The target was a bacterial acetyltransferase of the GNAT family.

Target sequence: MFKENMHTKVGFEMNINKDDVTAPDVIALLQDHLKSMTLCSPPESIHALNTDRLRQPDVTLWSAREDGVLLGCGALKELNSRHGELKSMKTSPQHVRKGVAKRILHHIIEEAKRRGYQRLSLETGSVEAFLPARLLYEKAGFQYCEPFGDYNEDPNSLFMTLNMR

Starting minibinder sequence: DDDDDSDLSDDEQEFFDALFDLLFKIAKKILKKQAKKGFNNSPSFQNLKLFMQNFQDFFDDLDDPDDLIKLFKLFMELIVEVANQ

Here is the predicted structure of the unmutated complex.
């Protein structure tokens, strides 16, 4: 039987689906994400969305699961008809070399293209602790940019954008 | 254009996985020791914890040896900073 090899196959065993933010494991993952931000940053620099905000119509959350186990999540917030914002990228500590963050990111990039967006942008922490996230985004083609949408310049924040044209 | 152009061989990937697993164990021990001394609210303590969480979220998808070397250097610096409190 071939189940172990099938766990390493991209796209057939990991399912990425829209999430209504009601499952306890998703809520727990998002609450841990938010709590970490509130402990490590000044309140004015915290831009992570709480679960109520993630349920709003302008935000779509996806969760990645394998055999019912939550592997991670990510969200897309519509800023306008041509511009989306990547939010709430988080993975579960139980995955092992499955490329979960990259898979979710590429899914959201494809969704942004399907929606006709010209840009997909993000805000991330400027402190060195966020270097792993910034490296992932750089490798996906995001480039550093000026603050976008309602963001202002903030020494605690860096902004990145991916142009789709 | 995709991960098939990865800069890591299987042996190199195993090396970095083992290296960072060891650093995680060391960092956890140092964080525990410094928390007992009451340093769990210091900026260096919180920064190392934040890095470890961010690293766990994204390391699985990083395969450029230059990036992994940058992360190793940073992780070591953060560990030392906490240890020297």
């Amino acid at each position: 039987m071939f189940k172990e090899n099938m766990h390493t196959k991209v796209g057939f065993e990991m399912n990425i689906n829209k999430d209504d933010v009601t499952a306890p494991d998703v809520i727990a993952l998002l609450q841990d994400h938010l709590k970490s931000m509130t402990l490590c940053s000044p309140p004015e620099s915290i831009h992570a969305l709480n679960t109520d905000r993630l349920r709003q119509p302008d935000v779509t959350l996806w969760s990645a699961r394998e055999d019912g186990v939550l592997l991670g999540c990510g969200a897309l917030k519509e800023l306008n008809s041509r511009h989306g914002e990547l939010k709430s990228m988080k993975t579960s500590p139980q995955h092992v070399r499955k490329g979960v963050a990259k898979r979710i990111l590429h899914h959201i990039i494809e969704e942004a293209k399907r929606r006709g967006y010209q840009r997909l942008s993000l805000e991330t922490g400027s402190v060195e602790a966020f270097l792993p996230a910034r490296l992932l985004y750089e490798k996906a083609g995001f480039q550093y940019c000026e603050p976008f949408g309602d963001y202002n310049e903030d020494p605690n924040s860096l902004f990145m954008t991916l142009n789709m044209r | 254009d995709d991960d098939d152009d990865s800069d890591l061989s299987d042996d190199e990937q195993e090396f970095f996985d083992a290296l960072f697993d060891l650093l995680f164990k060391i960092a956890k021990k140092i964080l525990k020791k410094q928390a007992k001394k009451g340093f769990n609210n210091s900026p260096s303590f919180q920064n190392l914890k934040l890095f470890m969480q961010n690293f766990q979220d994204f390391f699985d998808d990083l395969d450029d040896p230059d990036d992994l070397i940058k992360l190793f250097k940073l992780f070591m610096e953060l560990i030392v900073e906490v240890a020297n409190q």

Nothing was measured experimentally; all structures and binding effects were computational predictions.

The first design combined the binder substitutions Leu50→Ile and Leu74→Tyr, and computed binding went down. In helix 2, Ile50 kept leucine's contacts with target Cys40, Ala129 and Phe130 and added Leu39. In helix 3, Tyr74 gained a hydrogen bond to the backbone of target Ala129 but left Leu131. Losing that nonpolar contact may have mattered, as may isoleucine's weaker preference for helices. The starting binder remained the incumbent, the best design so far.

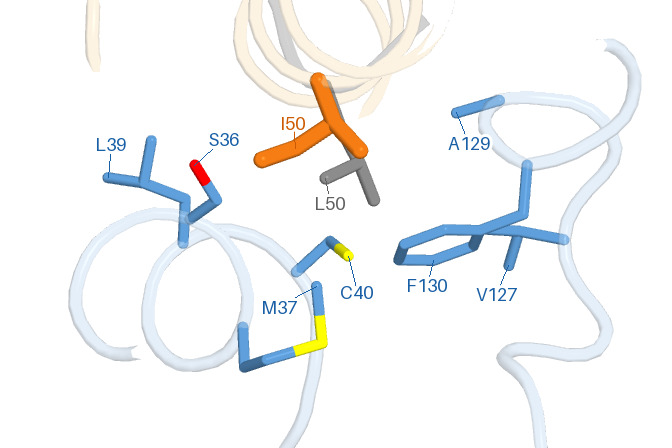
Binder Leu50→Ile, with the old side chain in gray, the new in orange, and target residues including Leu39, Cys40 and Phe130 in blue. These views use one predicted model apiece and draw its polar contacts as dashes; only those that persist from model to model count as bonds in the text.

Phe59→Arg, in helix 2, gave a predicted gain. The phenylalanine had only grazed target Arg97, and the arginine found no lasting partner, so the contacts did not explain the result. Arg59 was carried forward.

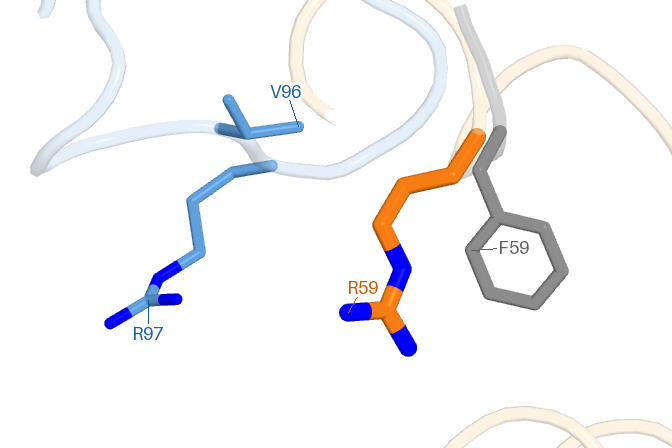
Binder Phe59→Arg with target Val96 and Arg97.

Pairing Leu50→Lys with Asp61→Asn lowered computed binding. Lys50 kept only Phe130 of leucine's target partners. Asn61, at the end of helix 2, preserved the hydrogen bonds to the backbone of target Val100, Ala101 and Lys102, but lacked the negative charge that suits backbone NH groups at the start of a helix. Either change could have been costly, and neither was kept.

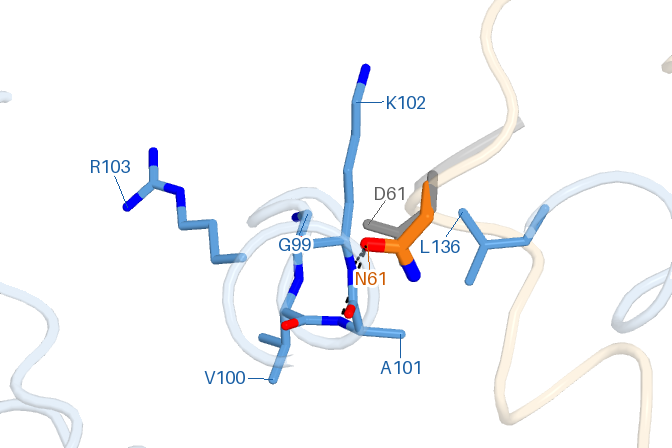
Binder Asp61→Asn with the target segment from Gly99 to Arg103.

With Gln56→Ser and Leu74→Thr, predicted binding was about the same. Binder position 56 lay at the fringe of the interface before and after, while the smaller Thr74 still reached target Glu128 and Leu131. The larger side chains seemed dispensable, but the incumbent stood.

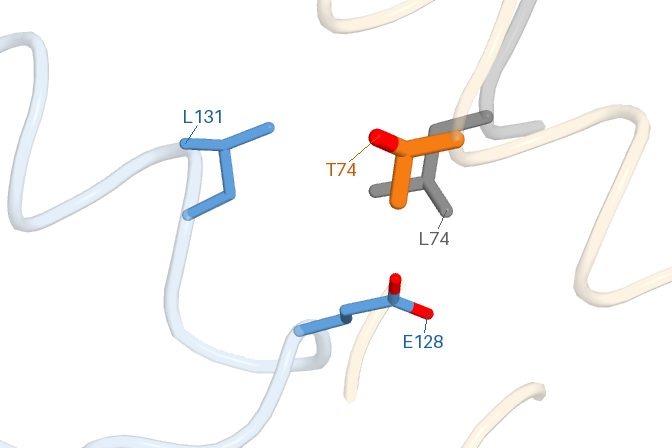
Binder Leu74→Thr with target Glu128 and Leu131.

Asp57→Leu produced a predicted loss. From helix 2, the aspartate had formed a salt bridge with target Lys90 and hydrogen bonds with Thr91. Leucine merely rested against Thr91, and neighboring binder residues lost hydrogen bonds too. This polar site apparently needed more than a side chain of similar size, and Asp57 stayed.

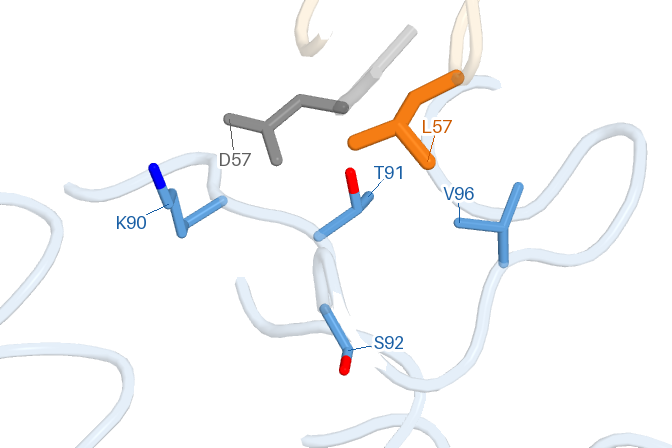
Binder Asp57→Leu with target Lys90, Thr91, Ser92 and Val96.

The next design, Gln46→Glu with Asp64→Tyr, left computed binding essentially level. Binder position 46 remained peripheral. In the loop after helix 2, Tyr64 lay against target Lys139 without the former salt bridge, while binder Asp63 formed a new one with target Lys102, perhaps in compensation. Neither substitution was retained.

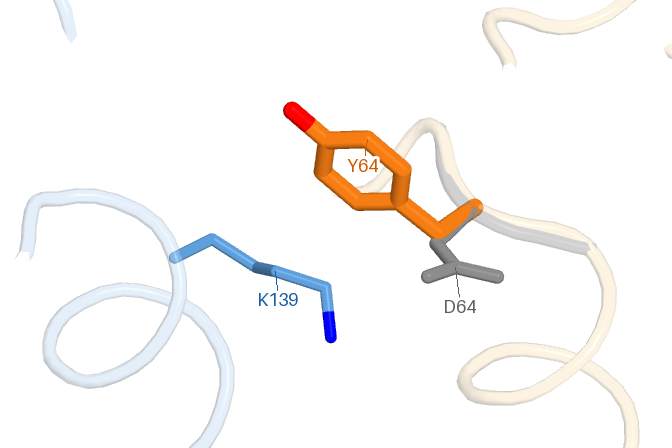
Binder Asp64→Tyr with target Lys139.

When Asp57→Gly was combined with Asp64→Asn, computed binding fell sharply. Glycine gave up the bonds to target Lys90 and Thr91, and Asn64 lost hold of target Lys139, although binder Asp63 took over that salt bridge. Removing two carboxylates and placing flexible glycine within a helix could all have contributed. The incumbent was unchanged.

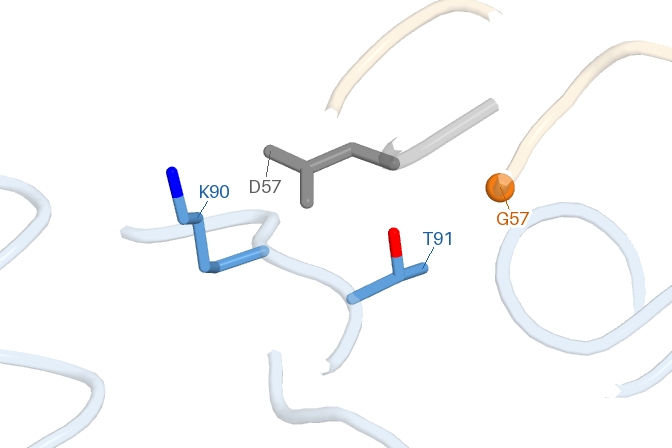
Binder Asp57→Gly with target Lys90 and Thr91.

Ser6→Asn together with Gln56→Ala made little difference to predicted binding and was not adopted. Binder position 6, in a loop, had no persistent target contact in either form. Alanine at 56 only skimmed target Thr91 and Val96, as serine had, again suggesting a tolerant position.

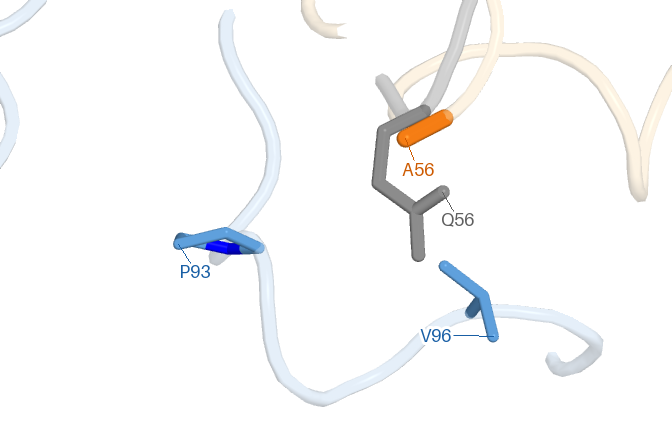
Binder Gln56→Ala with target Pro93 and Val96.

Gln46→Lys and Asp57→Glu together raised computed binding. Lys46, like the glutamine, only brushed target Leu39 and Cys40. Glu57 preserved the salt bridge to target Lys90 and, being one methylene longer, also lay against Thr91 and hydrogen-bonded to its backbone. These contacts offered a plausible explanation, but neither substitution was tested alone. Both entered the incumbent.

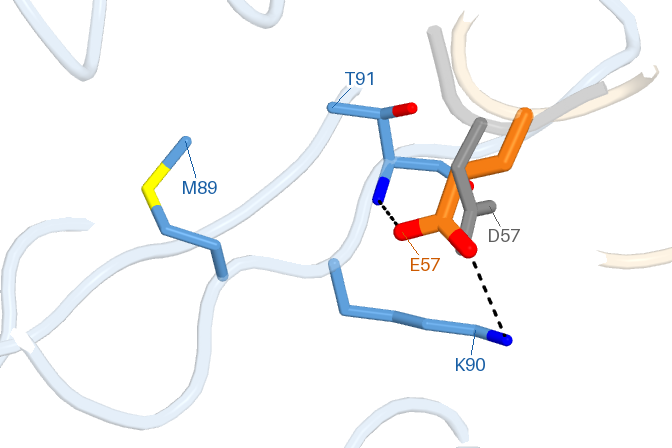
Binder Asp57→Glu with target Met89, Lys90 and Thr91.

For Glu57→Asp with Leu62→Ser, the result was a predicted loss. Asp57 returned to its earlier contacts. In the binder loop, Leu62 had covered target Pro132, Leu135 and Leu136, whereas the small, polar serine engaged none of them. Uncovering this hydrophobic patch probably hurt, though its effect could not be separated from the reversion. Glu57 and Leu62 were kept.

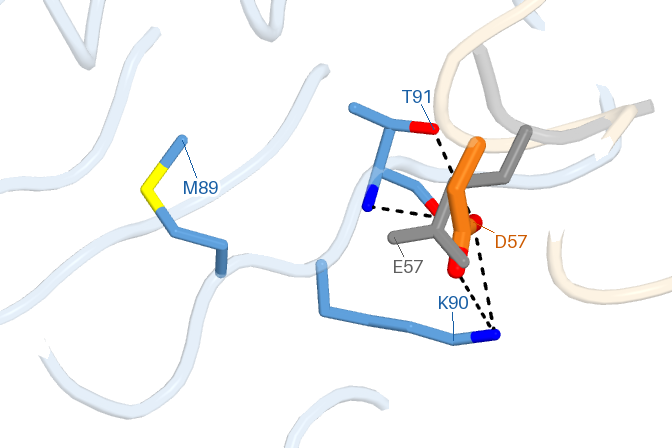
Binder Glu57→Asp with target Met89, Lys90 and Thr91.

After Asp60→Ser, near the end of helix 2, computed binding scarcely moved. Serine maintained the hydrogen bond to the backbone of target Arg97 but shed the packing against Val96 and Arg97, suggesting that this carboxylate added little overall. The incumbent stood.

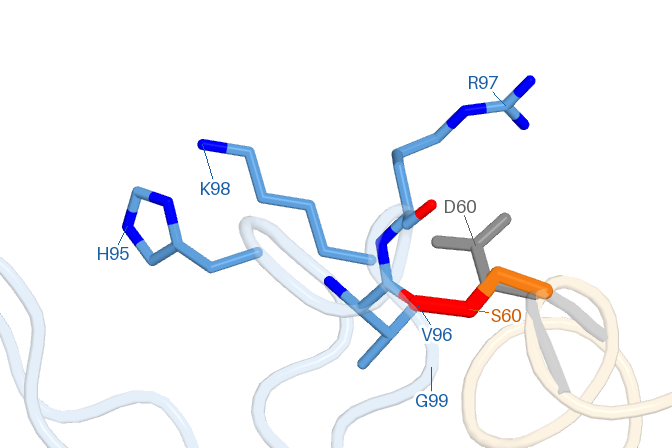
Binder Asp60→Ser with the target loop from His95 to Gly99.

Leu74→Thr on its own brought no appreciable predicted change and was set aside. Threonine again met target Glu128 and Leu131, as leucine had. Binder Asn47 and Asn54 gained hydrogen bonds to the backbone of target Ala129, while Asn54 lost contact with target Phe130 and Ala133, in what may have been an even exchange.

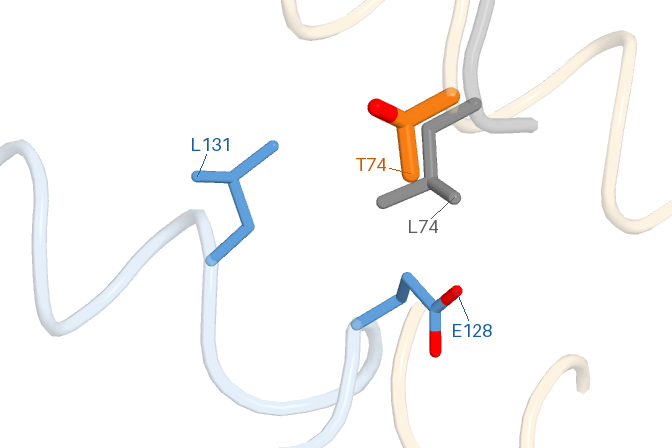
Binder Leu74→Thr beside target Glu128 and Leu131.

Combining Asp60→Gly with Leu74→Thr yielded a predicted gain. Gly60 exchanged aspartate's contacts with target Val96 and Arg97 for a hydrogen bond between its own backbone and that of target Gly99. Thr74 kept its usual partners, and binder Leu78 reached target Glu128. Because Thr74 alone had been neutral, glycine was implicated, possibly in concert with it. Serine at 60 had not helped, so a closer backbone approach may have required removing the side chain entirely. Both substitutions were carried forward.

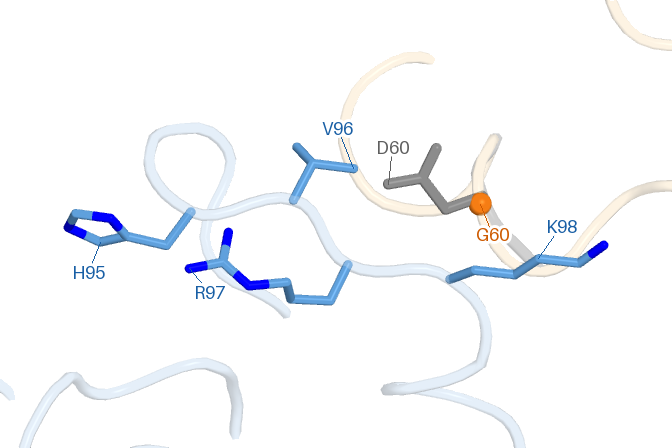
Binder Asp60→Gly with target His95, Val96, Arg97 and Lys98.

With Gln53→Arg in helix 2, computed binding held roughly steady. Arginine replaced a hydrogen bond to target Ser36 with packing there and a salt bridge to target Asp32. The cost of desolvating and ordering a long charged side chain may have offset the new pairing. Gln53 remained.

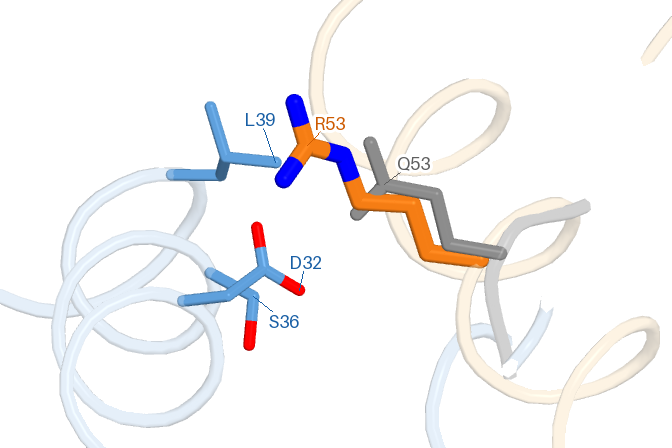
Binder Gln53→Arg with target Asp32, Ser36 and Leu39.

Leu50→Tyr with Asp67→Ile sent computed binding down. Tyr50 held on to target Leu39 and Cys40 but lost Ser36, Ala129 and Phe130, suggesting that the ring fitted poorly where leucine had spanned two surfaces. In helix 3, Ile67 touched target Leu135 and Lys139 but could not reproduce aspartate's salt bridge to the lysine. Binder Glu57 and Gly60 also lost backbone hydrogen bonds. Either substitution might have been responsible, and both were discarded.

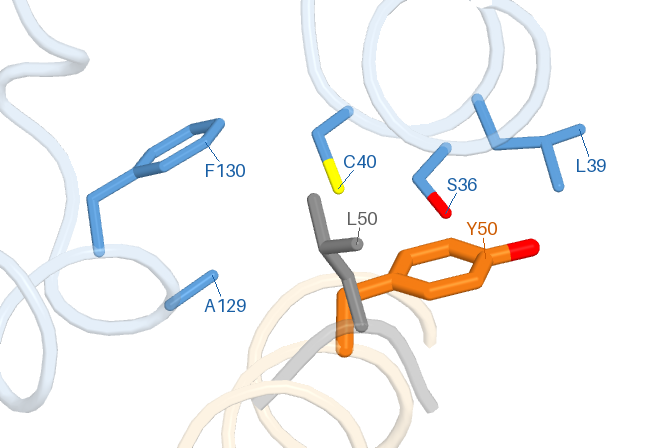
Binder Leu50→Tyr with target Ser36, Leu39, Cys40, Ala129 and Phe130.

The best design overall carried Gln46→Lys, Asp57→Glu, Phe59→Arg, Asp60→Gly and Leu74→Thr. It showed a large predicted gain over the starting binder, and its interface was modelled with confidence.

Final sequence: DDDDDSDLSDDEQEFFDALFDLLFKIAKKILKKQAKKGFNNSPSFKNLKLFMQNFQEFRGDLDDPDDLIKLFKTFMELIVEVANQ

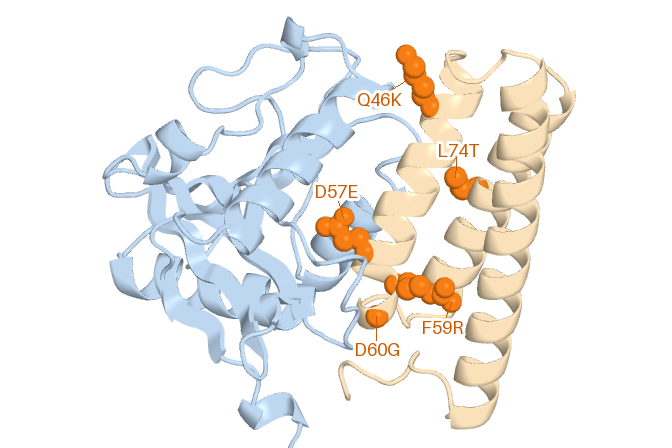
The final complex, with the target in pale blue, the binder in pale orange, and side chains differing from the start as orange spheres.

Taken together, the predictions favored a hydrophobic core bordered by acidic side chains. Binder Phe51, Phe55, Phe58, Leu62 and Leu71 covered the target surface around Pro132, although only Leu62 among them was varied. Binder Leu50 linked target Leu39 and Cys40 with Ala129 and Phe130. Among the binder's acids, Glu57 engaged target Lys90 and Thr91, Asp61 met the target backbone from Gly99 to Lys102, and Asp64 and Asp67 paired with target Lys139.

Glycine was favored at binder position 60, at least alongside Thr74, and arginine at 59 for reasons the contacts left open; positions 46, 53 and 56 appeared tolerant. The clearest thing to avoid was removing the carboxylate at 57. On the weaker evidence of paired substitutions, the predictions also disfavored replacing Leu50, making position 62 small and polar, putting tyrosine at 74, or neutralizing Asp61 or Asp67.